Substitutions in a minibinder against a metal ABC transporter ATP-binding protein

The target is a metal ABC transporter ATP-binding protein from Actinomycetaceae.

Target sequence: MKDALTTSNLTASYRDKVAVSGASIRCPIGEVMAIVGPNGAGKSTLIKAALGLVPNRSGQSLFFGESLDALRKRVGYMSQAAEVDWDFPATVYDVVLMGTYGRRGWFKHPNKQDNKDALAALHTVGISDLSRRQISELSGGQKQRTFVARIIAQNPDLFLMDEPFAGVDVASEQIIREVLGKLREQGKTIIIVHHDLGTVKDFCTWATVMSDGKICSNGPIDSAFTPDIISDAYGISMMNGGE

Starting binder sequence: DKKKLKFLLKMLIGGYAEFYLEEIAEFVKEFMKEEGASDKAIELLEEYIRKVRSGEASLSELSKIARKIFEEVQ

In silico complex, binder last:
Amino acid sequence: MKDALTTSNLTASYRDKVAVSGASIRCPIGEVMAIVGPNGAGKSTLIKAALGLVPNRSGQSLFFGESLDALRKRVGYMSQAAEVDWDFPATVYDVVLMGTYGRRGWFKHPNKQDNKDALAALHTVGISDLSRRQISELSGGQKQRTFVARIIAQNPDLFLMDEPFAGVDVASEQIIREVLGKLREQGKTIIIVHHDLGTVKDFCTWATVMSDGKICSNGPIDSAFTPDIISDAYGISMMNGGE
Amino acid sequence: DKKKLKFLLKMLIGGYAEFYLEEIAEFVKEFMKEEGASDKAIELLEEYIRKVRSGEASLSELSKIARKIFEEVQ
């Protein structure tokens, strides 16, 4: 088996409105895949449907050739920062430690390894000195690094991230990019929903381009993320050299 | 163990483990029943579970319900 994620004819609806229709994609193990497309194209819904977070769905999603239920611990998911309640008092350390709980069962207290993994993850994203701070006190970039650390602490084989660079400063973006690069060097697979087309080729190796709930392309970046494909998905005026 | 319950409720409030929210909430419900939590706390948690399952509730909406549960169990 060579894929971290495949979907076959995946269709998902909210309140009878079809948000994703007939989506068949693959992401090979070890790639960094961008999911791009105009607003309303179904990007976040595609990931949520693949993860079983959209109840009105059909089709199939396989993770490492198996159902999600068999491999849930090997898949990490980060929702958009805009969807999260940042005002609730939880420390940075608490949030990162939450990443370890699904591996051992919900009744067990953190063991030495769980605490070590949480601390190592904080170090990896450069926020160890903020570990006791309330998450609400952090900048947008620091909040995002905390969420990346939480997934690192889980230690999955596939990282699914919805707009991980949204609302972050340049320094945090650079740190997160470096972390993603290291994860790929370790053999991890990364899928991001991403809106900034100008940076996709800088660090992504695969692409899925969506429009109107449908897959326009899925494949290696050089073949799936071409000017013609982007122009068709976003409209000619949006892609005419940024003019 | 109230410390464990409160930590799990924090997960439900923050939505930080969105992938697991239904599983955590179902577990918390059974735990709360065994510890004799109020009918109101259990009803709120059942509402939380229904909204997670619907897939149409925002994390903010879920957080509001979970905060009420947290206050109810102290």

All structures and binding effects here are computed by a model rather than measured.

The first variant makes the binder substitution Gly55→Lys, at a loop glycine that only grazes the target's Tyr14, Leu53 and Pro55. Predicted affinity increases, and this becomes the best design so far. The lysine lies along target residues Gly52 to Pro55 and hydrogen bonds to the Gly52 backbone. A long side chain probably helps by covering surface that glycine cannot reach.

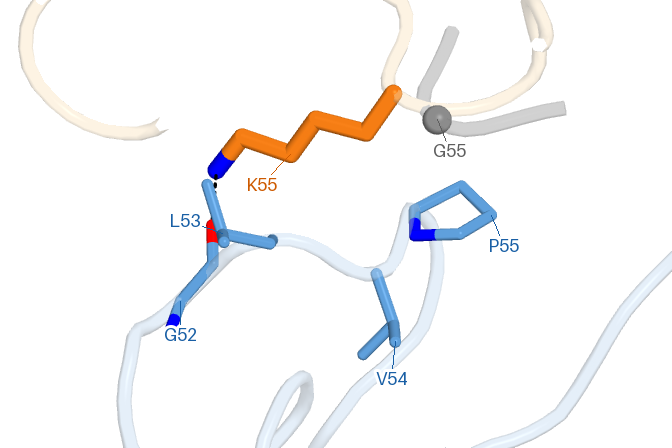
Gly55→Lys beside target Gly52 to Pro55, with the old residue in gray, the new side chain in orange and target residues in blue. Here and below, any dashes link polar atoms that lie close in one sampled model; the description keeps to bonds found in a majority of the models.

Building on Lys55, the next variant is Phe19→Gly + Leu59→Ala. Phe19, in the binder's second helix, rests against target Leu51, Leu53, Arg72 and Tyr77, while Leu59, in the fourth helix, touches target Glu83. Computed binding goes down, and both substitutions are dropped. Ala59 still reaches Glu83, but Gly19 merely brushes Leu53. Removing the ring from a largely hydrophobic patch is the likelier cause, though neither change is tested alone.

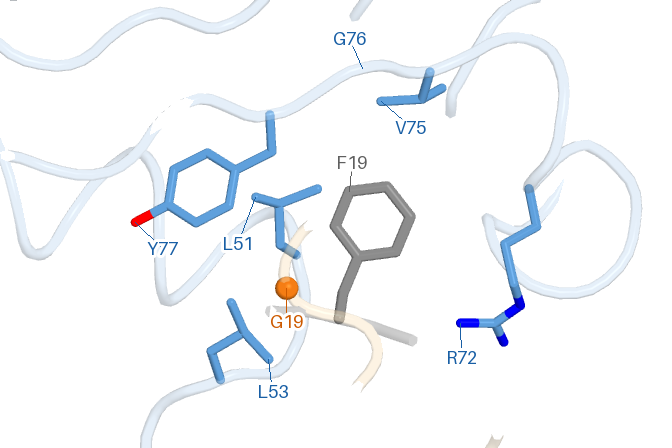
Phe19→Gly with target Leu51, Leu53, Arg72 and Tyr77.

Arg67→Ala changes a fourth-helix arginine that forms a salt bridge with target Asp85, hydrogen bonds to the Asp87 backbone and leans on Phe88. The substitution is expected to reduce affinity, so Arg67 stays. Alanine makes no lasting target contact, and the binder's nearby Ser63 also lets go of Asp85. This acidic target loop appears to suit a long, positively charged partner.

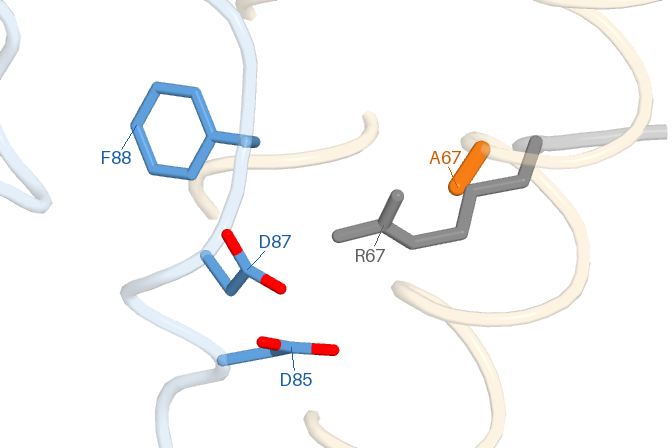
Arg67→Ala with target Asp85, Asp87 and Phe88.

In Leu8→Arg + Phe27→Trp, the first-helix leucine only skims target Tyr101 and Trp106, and the second-helix phenylalanine sits against target Trp106 and Phe107. Predicted affinity is about the same, and neither change is kept. Arg8 hydrogen bonds to the target backbone from Trp106 to Lys108, but the binder's Lys4 loses its bonds to that stretch, and Trp27 touches only Phe107. One basic side chain may simply be replacing another.

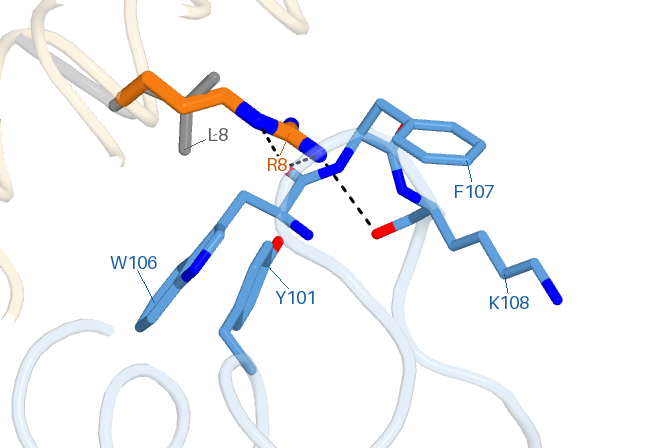
Leu8→Arg with target Tyr101, Trp106, Phe107 and Lys108.

Ala17→Gln alters a binder loop residue that has no stable contact with the target. The result is a predicted gain, and Gln17 joins Lys55 in the best design so far. The glutamine lies against target Tyr77 and hydrogen bonds to its backbone, while the binder's Tyr16 gains a bond to target Gln154. The longer polar side chain probably pays off by reaching a backbone group that a methyl cannot bond to.

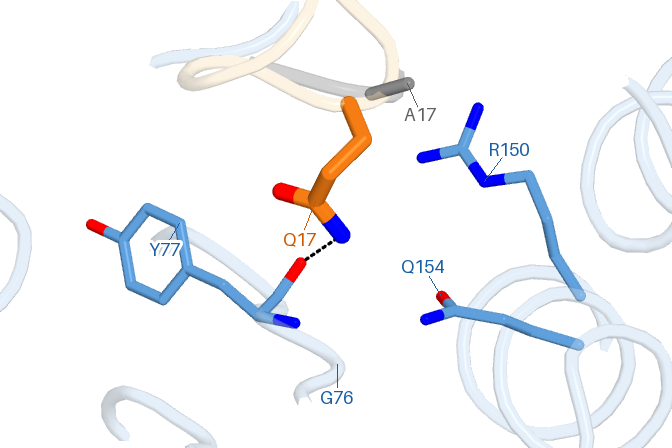
Ala17→Gln with target Gly76, Tyr77, Arg150 and Gln154.

One position along, Glu18→Gln removes the charge from a second-helix residue resting on target Leu53 and Tyr77. Computed binding hardly moves, and the variant is set aside. Glutamine keeps the contact with Leu53 but not with Tyr77. The negative charge seems to matter little here.

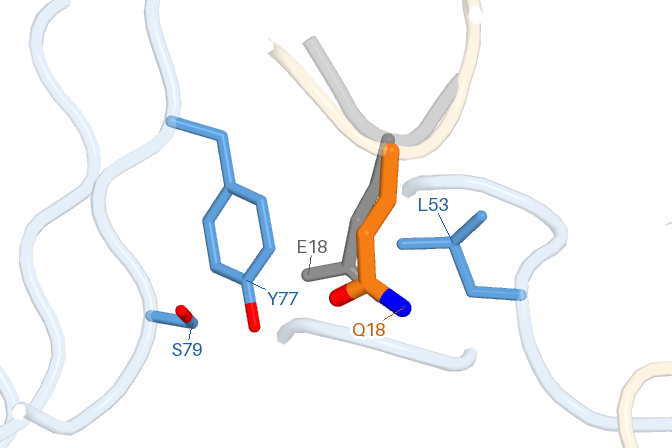
Glu18→Gln with target Leu53, Tyr77 and Ser79.

Next comes Lys4→Phe + Tyr16→Glu. Lys4, in the first helix, hydrogen bonds to the backbone of target Trp106 and Phe107. The loop residue Tyr16 contacts target Met98 and Arg150 and bonds to Gln154. Predicted affinity decreases, and the pair is discarded. Phe4 nestles against target Tyr101 and Phe107 to His109. Glu16 forms a salt bridge with Arg150 but gives up Met98 and Gln154, and the binder's Gln17 leaves target Tyr77. The new charge pair may not repay the disruption around the binder loop, although either substitution could contribute.

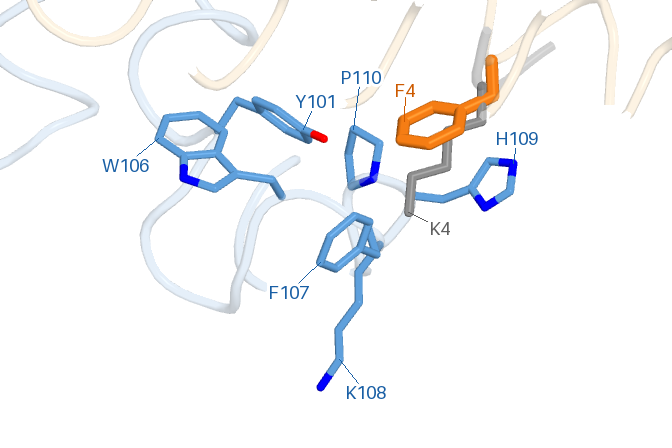
Lys4→Phe with target Tyr101 and Trp106 to Pro110.

Met11→Trp + Gln17→Met + Tyr20→Phe spans the first two helices and the loop between them. Met11 touches target Met98 and Tyr101, Gln17 bonds to the target's Tyr77 backbone, and Tyr20 lies on target Arg72 and Trp106. The predicted loss is large, and nothing is carried forward. Trp11 adds a contact with Trp106, and Phe20 keeps the tyrosine's partners. Met17 shifts to target Met98, Trp106 and Arg150, and the binder's Tyr16 loses its bond to target Gln154. Lost loop hydrogen bonds and crowding by the tryptophan are both plausible causes, which this variant cannot separate.

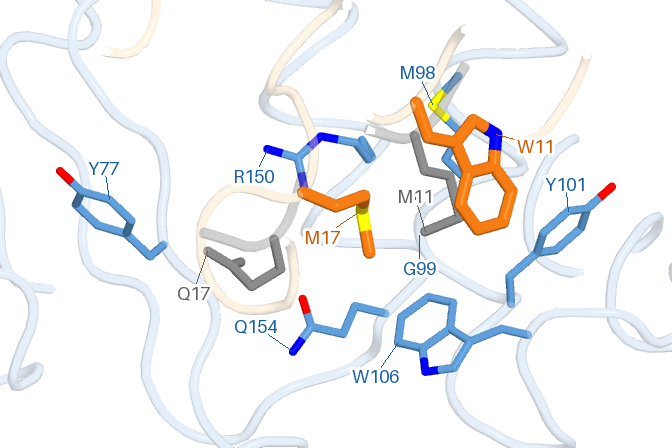
Met11→Trp + Gln17→Met with target Tyr77, Met98, Tyr101, Trp106, Arg150 and Gln154.

Glu18→Ile + Tyr20→Glu changes two second-helix residues, the first touching target Leu53 and Tyr77, the second target Arg72 and Trp106. Affinity is expected to stay much the same, so the pair is not adopted. Both new side chains keep those partners, and Glu20 adds a salt bridge with target Lys73. Surface salt bridges often yield little because water already solvates both charges well, which may apply here.

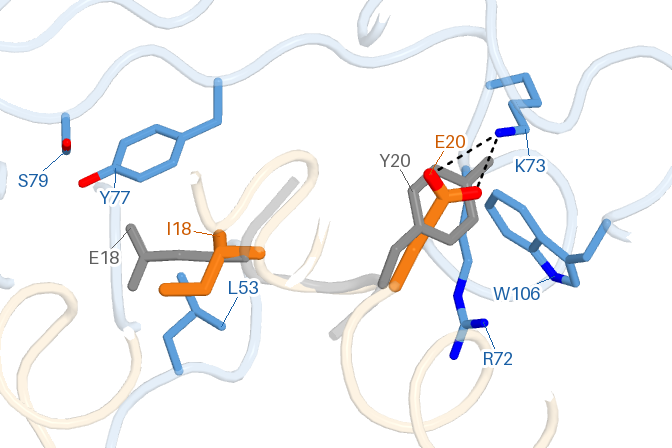
Glu18→Ile + Tyr20→Glu with target Leu53, Arg72, Lys73, Tyr77 and Trp106.

Phe19→Tyr adds a hydroxyl to the ring that now sits among target Leu51, Leu68, Arg72 and Val75. Computed binding holds steady, and Phe19 remains. Tyrosine preserves most of the packing and hydrogen bonds to the Val75 backbone. Together with the earlier glycine variant, this suggests that the ring itself does the useful work.

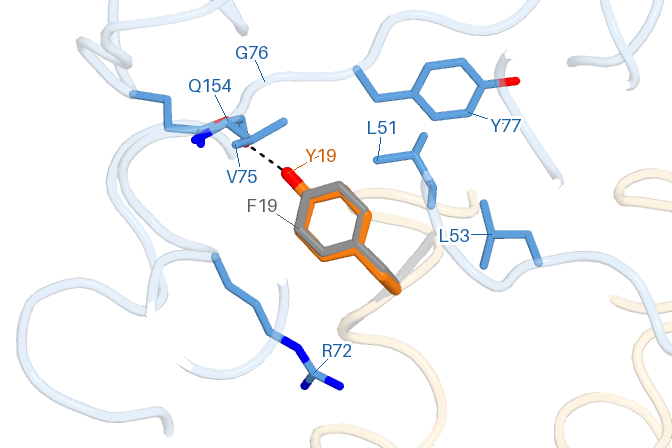
Phe19→Tyr with target Leu51, Arg72, Val75 and Tyr77.

In Tyr20→Leu + Phe27→Ala + Leu59→Gln, the two aromatic residues share target Trp106, with Tyr20 also on target Arg72 and Phe27 on target Phe107. Leu59 meets target Glu83. There is no clear predicted gain or loss, and the best design so far stands. Leu20 retains Arg72, Ala27 retains Trp106, and Gln59 still touches Glu83. Shedding two rings at so little apparent cost suggests that these positions are tolerant.

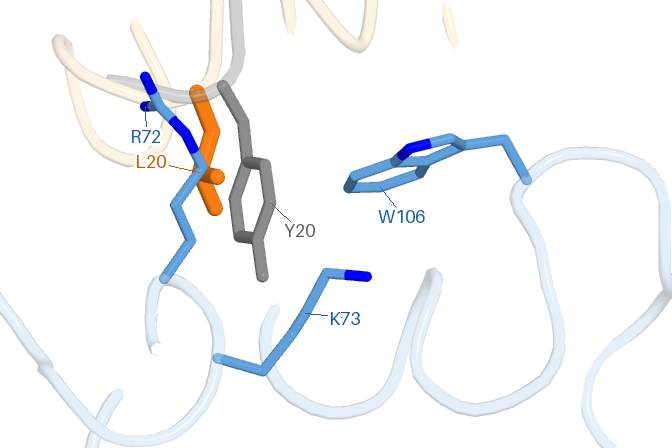
Tyr20→Leu with target Arg72, Lys73 and Trp106.

Phe27→Ile, made alone, swaps the ring lying against target Trp106 and Phe107 for a branched aliphatic side chain. Predicted affinity is essentially unchanged, and the substitution is left out. Isoleucine reaches both target rings, so these contacts do not seem to require an aromatic partner.

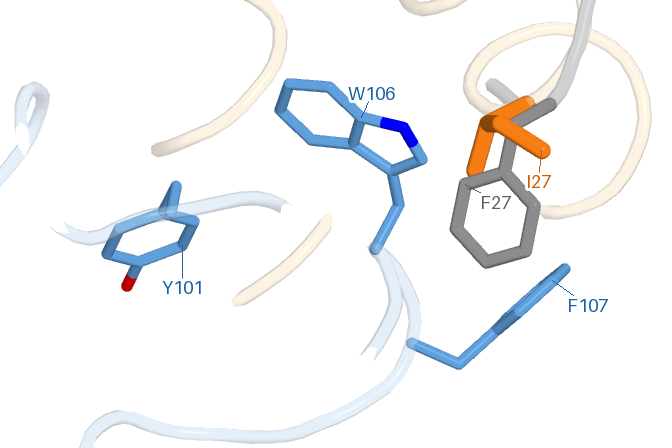
Phe27→Ile with target Tyr101, Trp106 and Phe107.

Another variant combines Lys4→Met + Phe7→Met + Glu23→Val. Lys4 bonds to the target backbone at Trp106 and Phe107, and Phe7, a turn along the helix, covers target Met98 and Tyr101. Glu23, in the second helix, has a salt bridge to target Arg72 and a hydrogen bond to Trp106. Computed binding stays about level, and none is kept. Met4 settles on target Tyr101, Lys108 and His109, Met7 keeps the ring's partners and adds target Asp94, and Val23 touches only Trp106. New packing may offset the lost polar bonds.

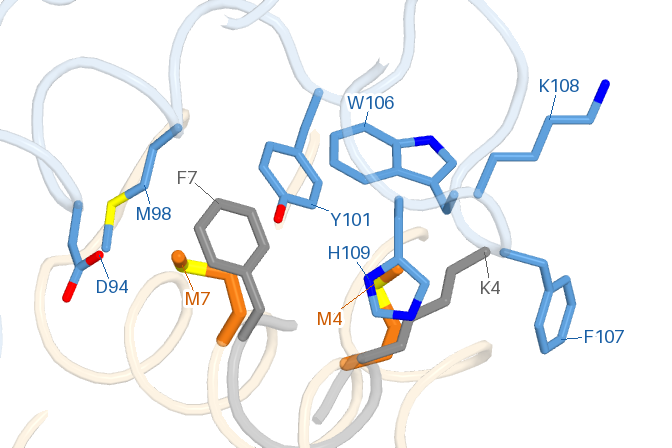
Lys4→Met + Phe7→Met with target Asp94, Met98, Tyr101 and Trp106 to His109.

Lys55→Leu replaces the loop lysine that runs along target Gly52 to Pro55 and bonds to the Gly52 backbone. It is expected to have little effect on affinity, and Lys55 stays. Leucine loses the hydrogen bond but still covers target Leu53, Val54 and Pro55. The earlier predicted gain over glycine therefore probably owes more to packing than to charge.

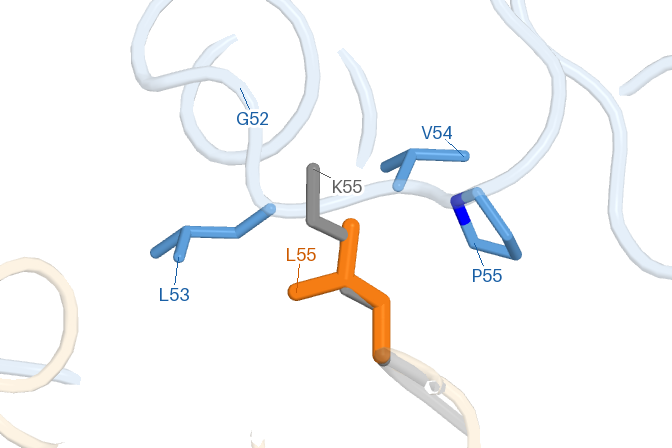
Lys55→Leu with target Gly52, Leu53, Val54 and Pro55.

Lys4→Leu + Lys10→Leu exchanges two first-helix lysines. Lys4 bonds to the backbone of target Trp106 and Phe107, while Lys10 bonds to the backbone of target Pro89 and forms a salt bridge with Asp94. Computed binding goes up, and both leucines enter the best design so far. Leu4 rests on target Tyr101, Phe107 and His109, and Leu10 on target Phe88. Covering aromatic surface may be worth more than the lysines' polar bonds, though neither leucine can be credited alone.

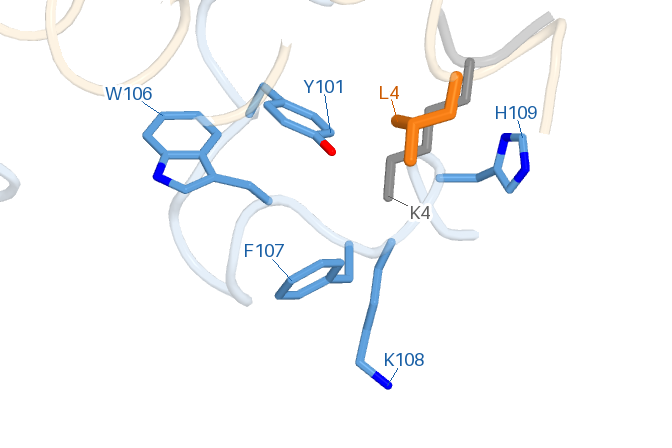
Lys4→Leu with target Tyr101 and Trp106 to His109.

On that background comes Gly14→Lys + Glu18→Gln + Phe27→Ala. Gly14, in the first helix, has only glancing contact with target Val84, Trp86 and Arg150. Glu18 touches target Leu53 and Tyr77, and Phe27 target Trp106 and Phe107. The combination is expected to enhance affinity, and all three are kept. Lys14 hydrogen bonds to the backbone of target Asp85 and Phe88 and lies against Phe88 and Met98, while Gln18 and Ala27 keep their predecessors' partners. Lys14 is a plausible contributor, since the other two appeared in neutral variants, but it is never tested alone and the credit belongs to the set.

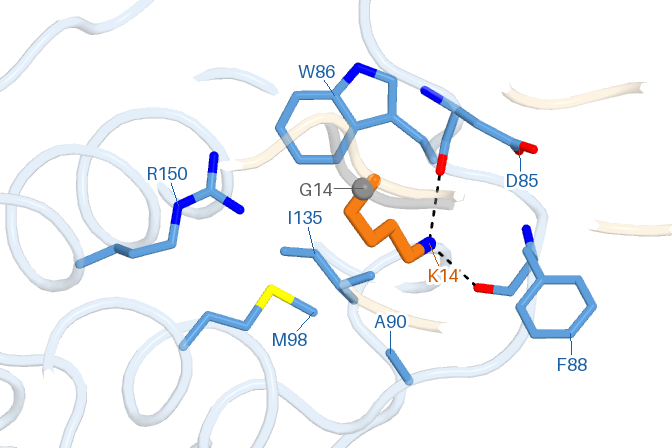
Gly14→Lys with target Asp85, Trp86, Phe88, Met98 and Arg150.

This design is the best overall, with a large predicted gain over the start. It carries Lys4→Leu + Lys10→Leu + Gly14→Lys + Ala17→Gln + Glu18→Gln + Phe27→Ala + Gly55→Lys.

Final binder sequence: DKKLLKFLLLMLIKGYQQFYLEEIAEAVKEFMKEEGASDKAIELLEEYIRKVRSKEASLSELSKIARKIFEEVQ

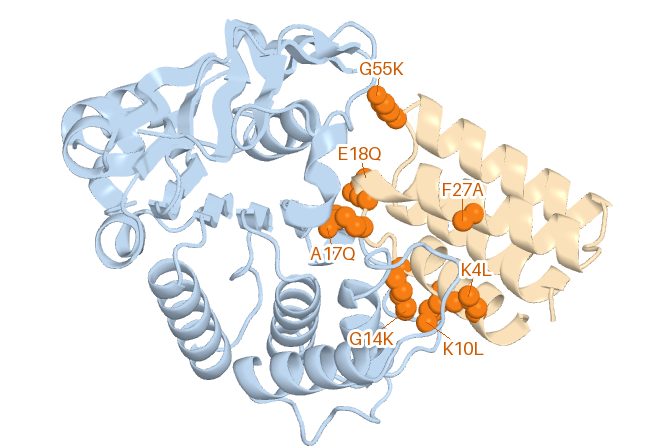
The whole final complex, with the target in pale blue, the binder in pale orange and side chains that differ from the start as orange spheres.

Against this target, the predictions favor a binder with a long, positive side chain at position 67 facing target Asp85, a glutamine at 17 bonding to the target's Tyr77 backbone, and a side chain as large as lysine or leucine at 55 covering target Leu53 to Pro55. Single substitutions support each of these. With less certainty, because the evidence rests on combined changes, they favor an aromatic ring at binder position 19 against target Leu51 and Arg72, tyrosine at 16 beside target Met98 and Arg150, leucines at 4 and 10 on the target's aromatic surfaces, and a lysine at 14 reaching the target backbone at Asp85 and Phe88.

Binder positions 18, 20 and 27 accept varied side chains, and an extra hydrogen bond or salt bridge at a position already in contact need not raise predicted affinity. The changes to avoid, according to the predictions, are truncating Arg67 and, probably, removing the ring at 19 or disrupting the contacts of the binder's Tyr16 and Gln17.